Designing a nanobody against an actinomycete glutathione S-transferase

The target is a protein from Actinomycetes annotated as a glutathione S-transferase, possibly one domain of it. Its site is a patch of helix, strand and loop that mixes aromatic and polar side chains.

Target sequence: MTTILHLALPEDWEAARATGTYTASTRGATIAQQGFMHASYDADQALRVHAFAYAGRPDVVITELDVGALAAAGLTVRAEPGDPSDPESERFPHVYGGDVPIALMSVRPGGLEALRAGLVPGPDADPLP

Starting nanobody: QVKLEESGGGLVQAGGSLRLSCAASGRTSSISIMGWFRQTPGKERELVAAIVRSDGDTHYADSVKGRFTISRDNAKSTVYLQMNSLKPEDTAVYYCAAHTGGYWTNYWGPGTQVTVSS

Computed backbone of the complex, before any changes:
């Protein structure tokens, strides 16, 4: 079973609950504008995304998506460079195929605080550069 | 792509003030958030202050709240960090940073040294 994580602003999540469909990609960009939904492979990658891109938003909603369930619904996950101008940059999962039905997104309880608590403490945790 | 260039660093006595500037050029419309990080030798870069492009909302590290103010000038595509009541522990290289929507790549300036003497 392969899952990926997506950080959702509460206002975007609430809007998606009202319509059944999630439309945001990253802070400041929609799936329609970007062509995909940006996601993270694991908690460490998601926390590095949060540290600057979502600075000041400890209230993000942590969502999980099953790659197989996405594929069954016609949405594909591609591993792509975070910087498209640098093919050697860190790769992230990008969800292609349009806006995401919220039925494919599960809320991880406890939000950002629980996500941080699930990491094993140690010197090998990578901070933002 | 986005290019960032800092200015305004220097040497100042404790209790003094400095104002840092960061001019952004290139595809600046894709920037979702800008901010300032600082780094002392042997330590990780830490976020000092950030400003959200869309609504101007600001965020500060606890260590600088009440002393530092981030602001922007839309006409100049420039952000500022007003640094008041400076302490020797504020000594660091200060980096301007920008995050573009849809990408996990922060753009960084070359950094500017701030040195606060006791």
């Amino acid at each position: 079973m392969t899952t990926i994580l997506h950080l959702a602003l509460p206002e975007d999540w609430e809007a998606a609950r009202a319509t059944g469909t999630y439309t945001a990609s990253t802070r400041g960009a929609t799936i329609a504008q970007q062509g995909f939904m940006h996601a993270s492979y694991d908690a460490d990658q998601a926390l590095r995304v949060h540290a600057f891109a979502y600075a000041g938003r400890p209230d993000v909603v942590i969502t999980e998506l099953d790659v197989g369930a996405l594929a069954a619904a016609g949405l594909t996950v591609r591993a792509e460079p975070g910087d498209p101008s640098d093919p050697e940059s860190e790769r992230f999962p990008h969800v292609y195929g349009g806006d995401v039905p919220i039925a494919l997104m599960s809320v991880r309880p406890g939000g950002l605080e629980a996500l941080r608590a699930g990491l094993v403490p140690g010197p090998d945790a990578d901070p933002l550069p | 792509q986005v290019k960032l260039e800092e200015s305004g660093g220097g040497l100042v006595q404790a209790g003094g003030s400095l104002r840092l500037s960061c001019a952004a050029s290139g595809r600046t419309s894709s920037i979702s958030i800008m901010g300032w990080f600082r780094q002392t030798p042997g330590k990780e870069r830490e976020l000092v202050a950030a400003i959200v492009r869309s609504d101007g909302d600001t965020h500060y590290a606890d260590s600088v709240k009440g002393r530092f103010t981030i602001s922007r000038d839309n006409a100049k595509s420039t952000v500022y960090l007003q640094m008041n009541s400076l302490k020797p522990e504020d000594t660091a290289v200060y980096y301007c940073a920008a995050h573009t929507g849809g990408y996990w790549t922060n753009y960084w300036g070359p950094g500017t040294q701030v040195t606060v003497s006791s």

Both chains are numbered sequentially, without an antibody numbering scheme. All structures and outcomes here come from calculation, with nothing measured at the bench.

At the start, the binder's Ile33, Phe37, Leu47, Ala97, His99 and Asn106 surround the target's Phe52. The binder's third hypervariable loop, CDR3, also reaches target His38 and Pro84. Each variant adds its mutations to the best design so far and is compared with it.

The first variant, Trp104Glu with Asn106Ile in CDR3, is predicted to improve binding. The tryptophan lay against target His38, Val49, Ala53 and Phe92. Glutamate hydrogen-bonds to His38 and His94 and pairs its backbone with Gly82, suggesting that this pocket welcomes an acceptor. Ile106 offers target Phe52 a nonpolar neighbor. Both mutations are kept.

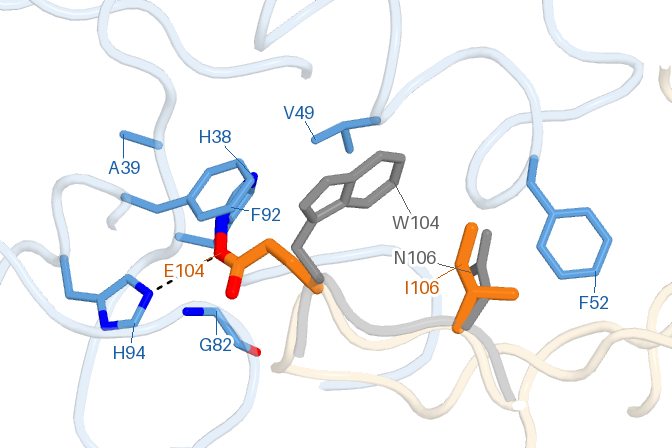
Trp104Glu and Asn106Ile near target His38, Phe52 and His94, with old side chains gray, new ones orange and target residues blue. Each close-up shows one of several predicted models, with close polar atoms joined by dashes; the discussion ignores those that don't recur across predictions.

Ile33Asn, Ala50Leu, Ala97Pro and Gly102Ala are strongly disfavored by the calculation, which finds no reliable placement for the binder. The first three positions border target Phe52, while Gly102 made a backbone hydrogen bond to target Thr26. The cause cannot be singled out.

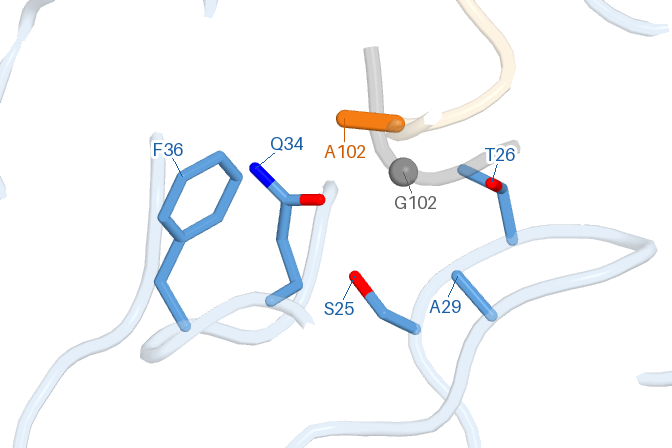
Gly102Ala, laid onto the earlier design's pose, near target Thr26 and Gln34.

With Gly101Leu, Tyr103Phe, Glu104Asp and Ile106Lys, the nanobody is predicted to bind more weakly. The shorter aspartate loses both histidine hydrogen bonds and sits near the like charge of target Glu90. Phe103 lacks the hydroxyl to bond with target Gln34. Leucine's new packing on target Gly28 and Ala29 apparently cannot compensate.

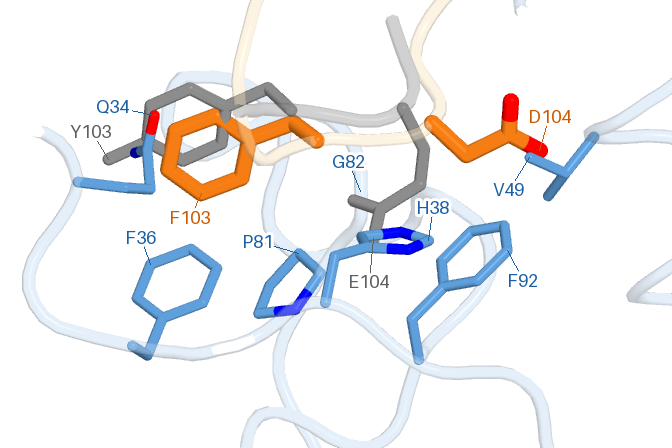
Glu104Asp and Tyr103Phe near target Gln34, His38 and Phe92.

Gly101Ile, Tyr103Asn and Glu104Met leave predicted binding about the same and are not adopted. Methionine trades the histidine hydrogen bonds for packing on target Thr26, His38, Val49, Ala53 and Phe92, while Asn103 bonds to target Asp83. These gains may offset the loss.

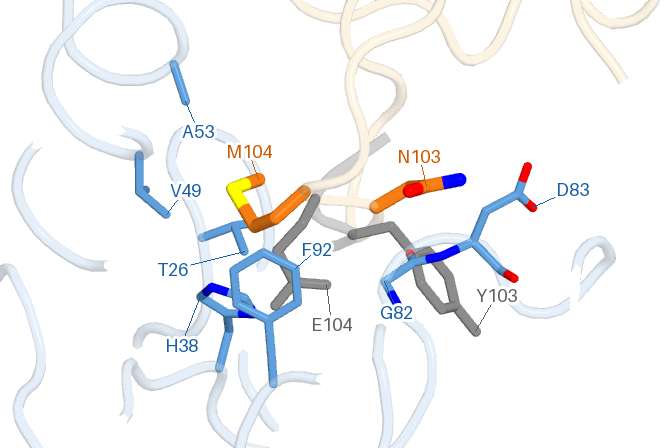
Glu104Met and Tyr103Asn near target His38, Asp83 and Phe92.

Ser32Phe, His99Leu, Gly101Lys and Tyr103Ile are predicted to improve binding greatly, giving a new best design so far. In CDR1, Phe32 rests on target Arg27 and Ala53, where serine made little contact. Leu99 keeps histidine's partners, target Phe52 and Ala53, and plausibly suits their nonpolar surface better. Ile103 gives up target Gln34 and lies against Asp83 and Pro84, while Lys101 only grazes the target.

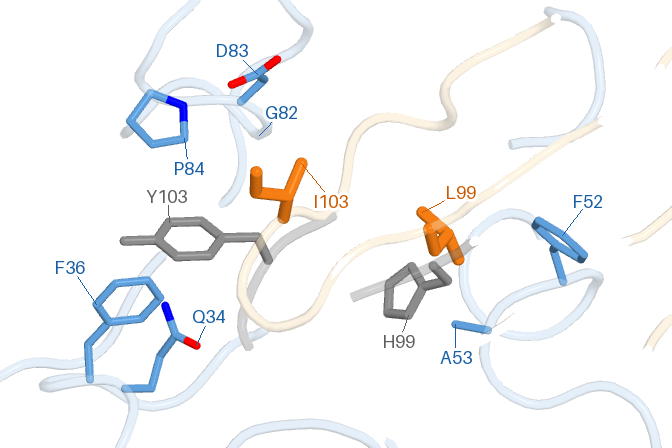
Tyr103Ile and His99Leu near target Phe52, Ala53, Asp83 and Pro84.

The variant with Lys101Gln, Glu104Val and Ile106Tyr is predicted to bind much more weakly. Gln101 and Tyr106 gain hydrogen bonds to the target backbone at Gly28 and Arg48. Valine still fits against target His38 and Phe92 but loses all of glutamate's hydrogen bonds, which may matter more.

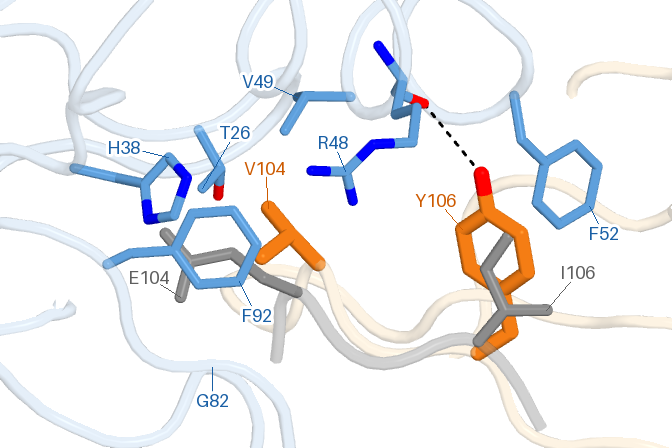
Glu104Val and Ile106Tyr near target His38, Arg48 and Phe52.

Gly35Phe with Glu104Asn is heavily disfavored by the calculation, leaving no dependable model of the complex. The binder's Gly35 lies just beside target Phe52, so a ring there may crowd it. Asparagine also has less reach than glutamate toward the target's histidines.

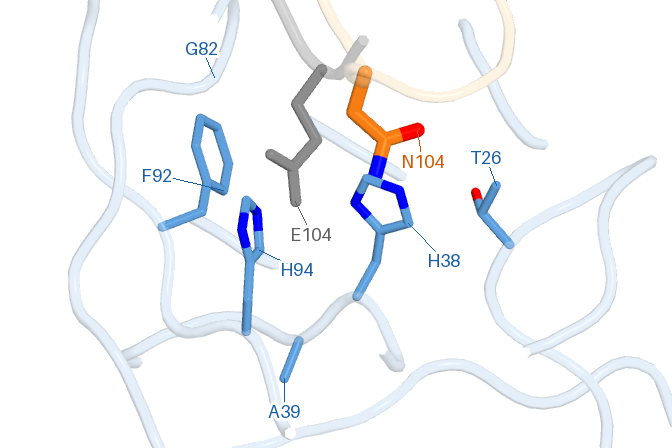
Glu104Asn, laid onto the earlier design's pose, near target His38 and His94.

Ser29Asp, Thr100Leu and Ile103Tyr are predicted to improve binding and are carried forward. Positions 29 and 100 make no lasting target contact before or after, and tyrosine keeps isoleucine's partners, target Asp83 and Pro84. Elsewhere, the binder's Asp57 gains a salt bridge to target Arg27, Gly102 bonds through its backbone to target His38, and Phe32 leaves target Ala53. The benefit may be indirect, through loop shape.

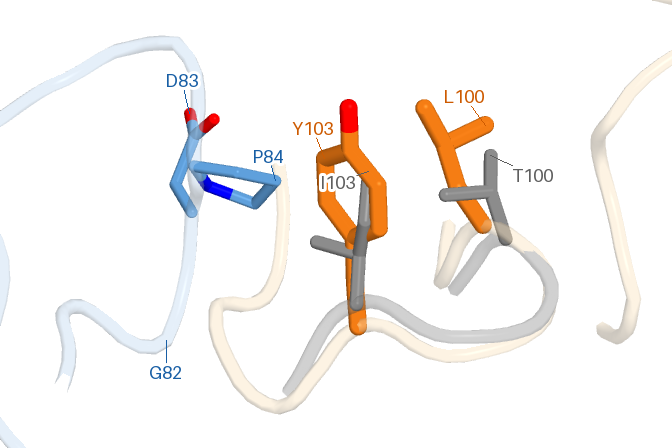
Ile103Tyr and Thr100Leu, with target Gly82, Asp83 and Pro84.

Combining Ile33Met, His59Asn, Glu104Leu and Ile106Tyr is predicted to impair binding severely, and the binder's position becomes uncertain. Both isoleucines touched target Phe52, and His59 in CDR2 covered target Ala55 and Gly56. Leucine cannot reproduce glutamate's side-chain hydrogen bonds either, so several anchors change at once.

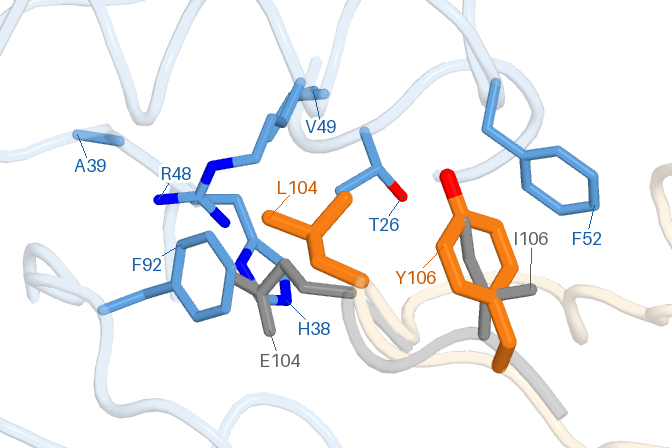
Glu104Leu and Ile106Tyr near target His38 and Phe52.

Leu99Phe, Tyr103Phe and Ile106Leu yield a variant predicted to bind far more weakly. Each new side chain keeps its predecessor's partners, so direct contacts explain little. The binder's Thr105 does lose its backbone bond to target Gly82 and its packing on Asp83, suggesting that even conservative swaps can shift CDR3.

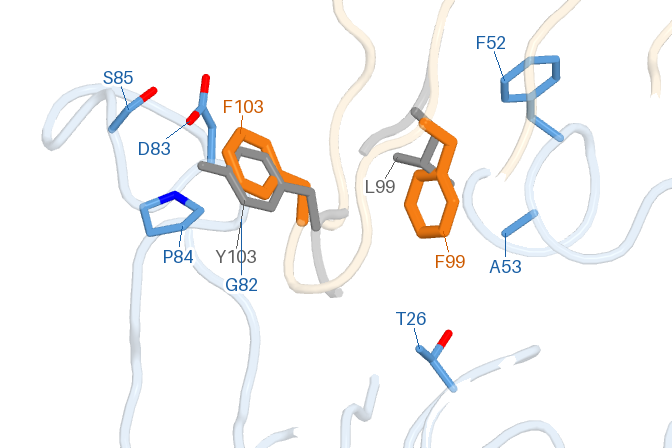
Tyr103Phe and Leu99Phe near target Phe52, Gly82 and Pro84.

Leu99Gln, Gly102Pro and Tyr103Leu are strongly disfavored by the calculation. Gln99 adds a hydrogen bond to the backbone of target Ala53, but Pro102 loses the bond to target His38, and Leu103 slips off target Asp83 and Pro84. Binder residues 104 and 105 both release target Gly82, perhaps because rigid proline distorts the loop.

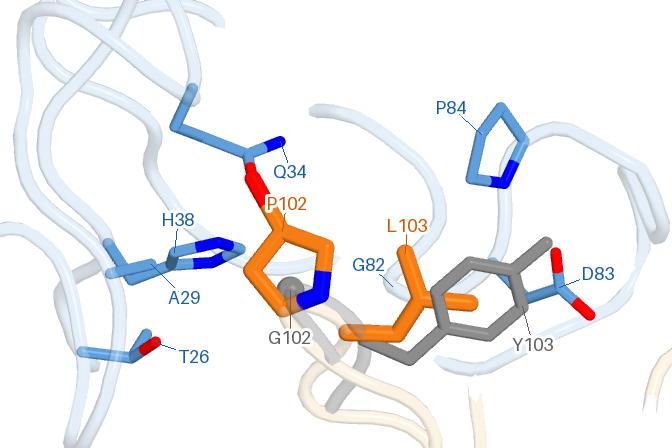
Tyr103Leu and Gly102Pro near target His38, Gly82 and Pro84.

Together, Ile33Ser, Gly35Tyr and Gly102Phe are predicted to impair binding greatly, with no trustworthy arrangement of the two chains. Serine removes nonpolar bulk beside target Phe52, and rings replace glycines near target Phe52 and His38, where room is probably scarce.

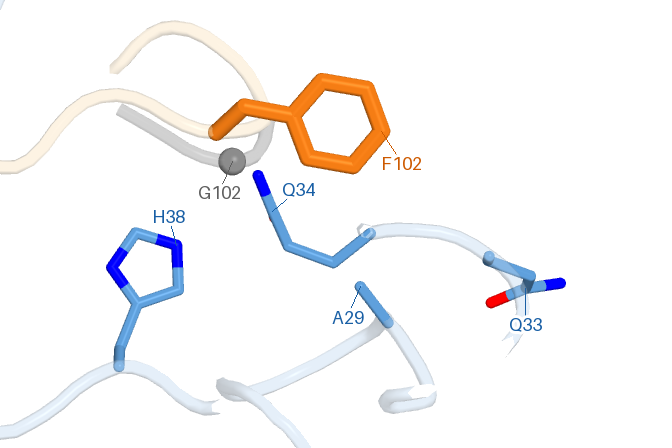
Gly102Phe near target Gln34 and His38.

With Lys101Asn, Glu104Trp and Tyr107Leu, the nanobody is predicted to bind much more weakly. Tryptophan fills the pocket and bonds to target His38 and Gly82, but misses His94. Asn101 makes no steady contact, and Leu107 loses tyrosine's hydrogen bond to target Asp83. The binder's Asp57 salt bridge and the backbone bonds of Gly102 and Thr105 to target His38 and Gly82 also disappear.

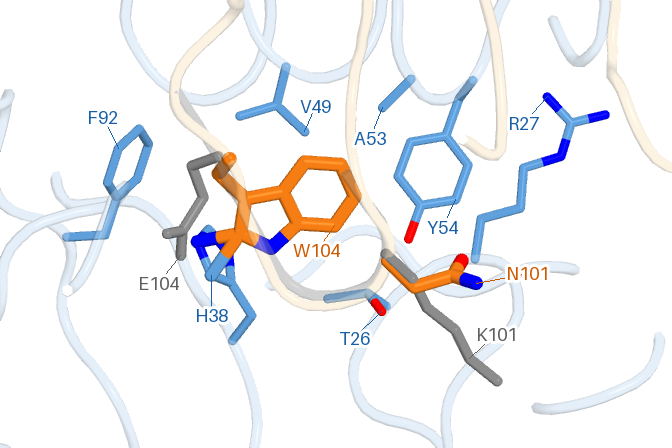
Glu104Trp and Lys101Asn near target Arg27, His38 and Phe92.

Phe32Lys, Ala98Leu, Leu99Asp and Glu104Asn are predicted to impair binding sharply. Lys32 bonds to the backbone of target Arg27 but brings a like charge near it. Asp99 puts a charge against target Phe52 and loses Ala53, while Asn104 holds target His38 without His94 or Gly82. The binder's own Arg27 gains a salt bridge to target Asp83, but that of Asp57 is lost.

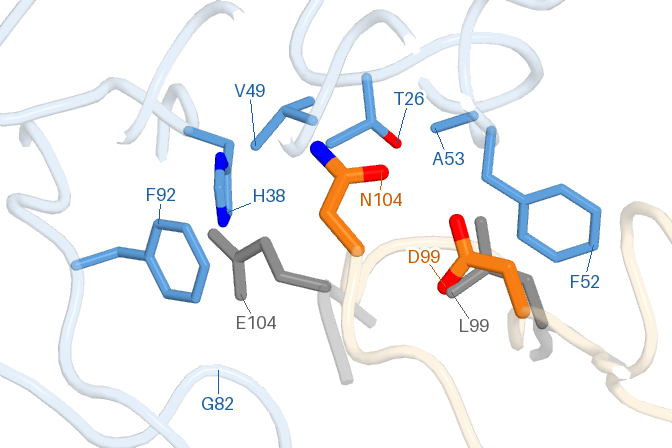
Glu104Asn and Leu99Asp near target His38, Phe52 and Ala53.

Asp57Ser, Ala97Leu, Leu99Pro and Gly102Ser are strongly disfavored by the calculation, and the binder has no well-defined placement. Ser57 cannot form the salt bridge to target Arg27, and Leu97 may crowd target Phe52. The other two mutations could reshape CDR3.

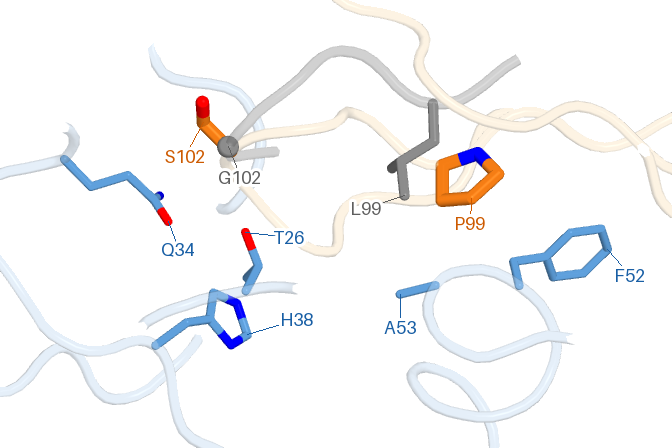
Gly102Ser and Leu99Pro near target His38, Phe52 and Ala53.

The best design overall carries Ser29Asp, Ser32Phe, His99Leu, Thr100Leu, Gly101Lys, Trp104Glu and Asn106Ile, with tyrosine restored at 103. Its interface is modelled with confidence, and it is predicted to bind far more tightly than the starting nanobody.

Final sequence: QVKLEESGGGLVQAGGSLRLSCAASGRTDSIFIMGWFRQTPGKERELVAAIVRSDGDTHYADSVKGRFTISRDNAKSTVYLQMNSLKPEDTAVYYCAALLKGYETIYWGPGTQVTVSS

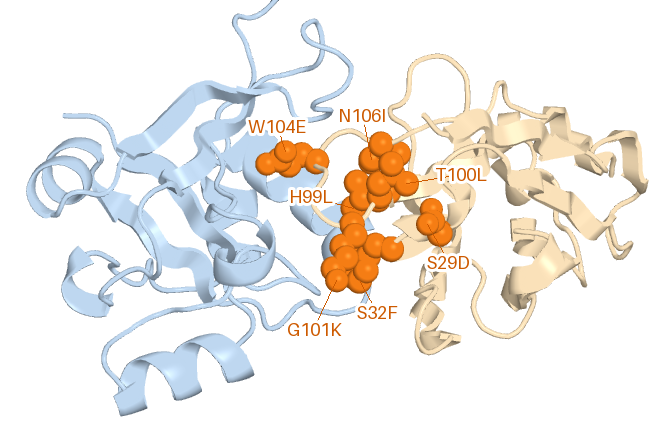
The final complex, with the target pale blue, the binder pale orange and side chains that differ from the start as orange spheres.

Every variant combines mutations, so the preferences at single positions are inferences. The predictions favor a snug nonpolar cradle for target Phe52, built from the binder's Ile33, Phe37, Leu47, Ala50, Ala97, Leu99 and Ile106, with His59 alongside on target Ala55 and Gly56. At binder position 104 they favor glutamate, which reaches target His38 and His94, although a variant with long, flexible methionine holds level. Target Arg27 suits an aromatic ring at binder position 32 and an acid at 57. Along target Gly82 to Pro84, the favored CDR3 offers backbone hydrogen bonds from Glu104 and Thr105, packing from Tyr103 and a hydrogen bond from Tyr107.

The calculation disfavors every variant that replaces the binder's Gly35, Ala97, Gly102 or Ile33, shortens Glu104, or moves away from Leu99 or Ile106 once they are in place. It thus argues against extra bulk or charge around target Phe52, and against trading CDR3's backbone bonds for new contacts elsewhere.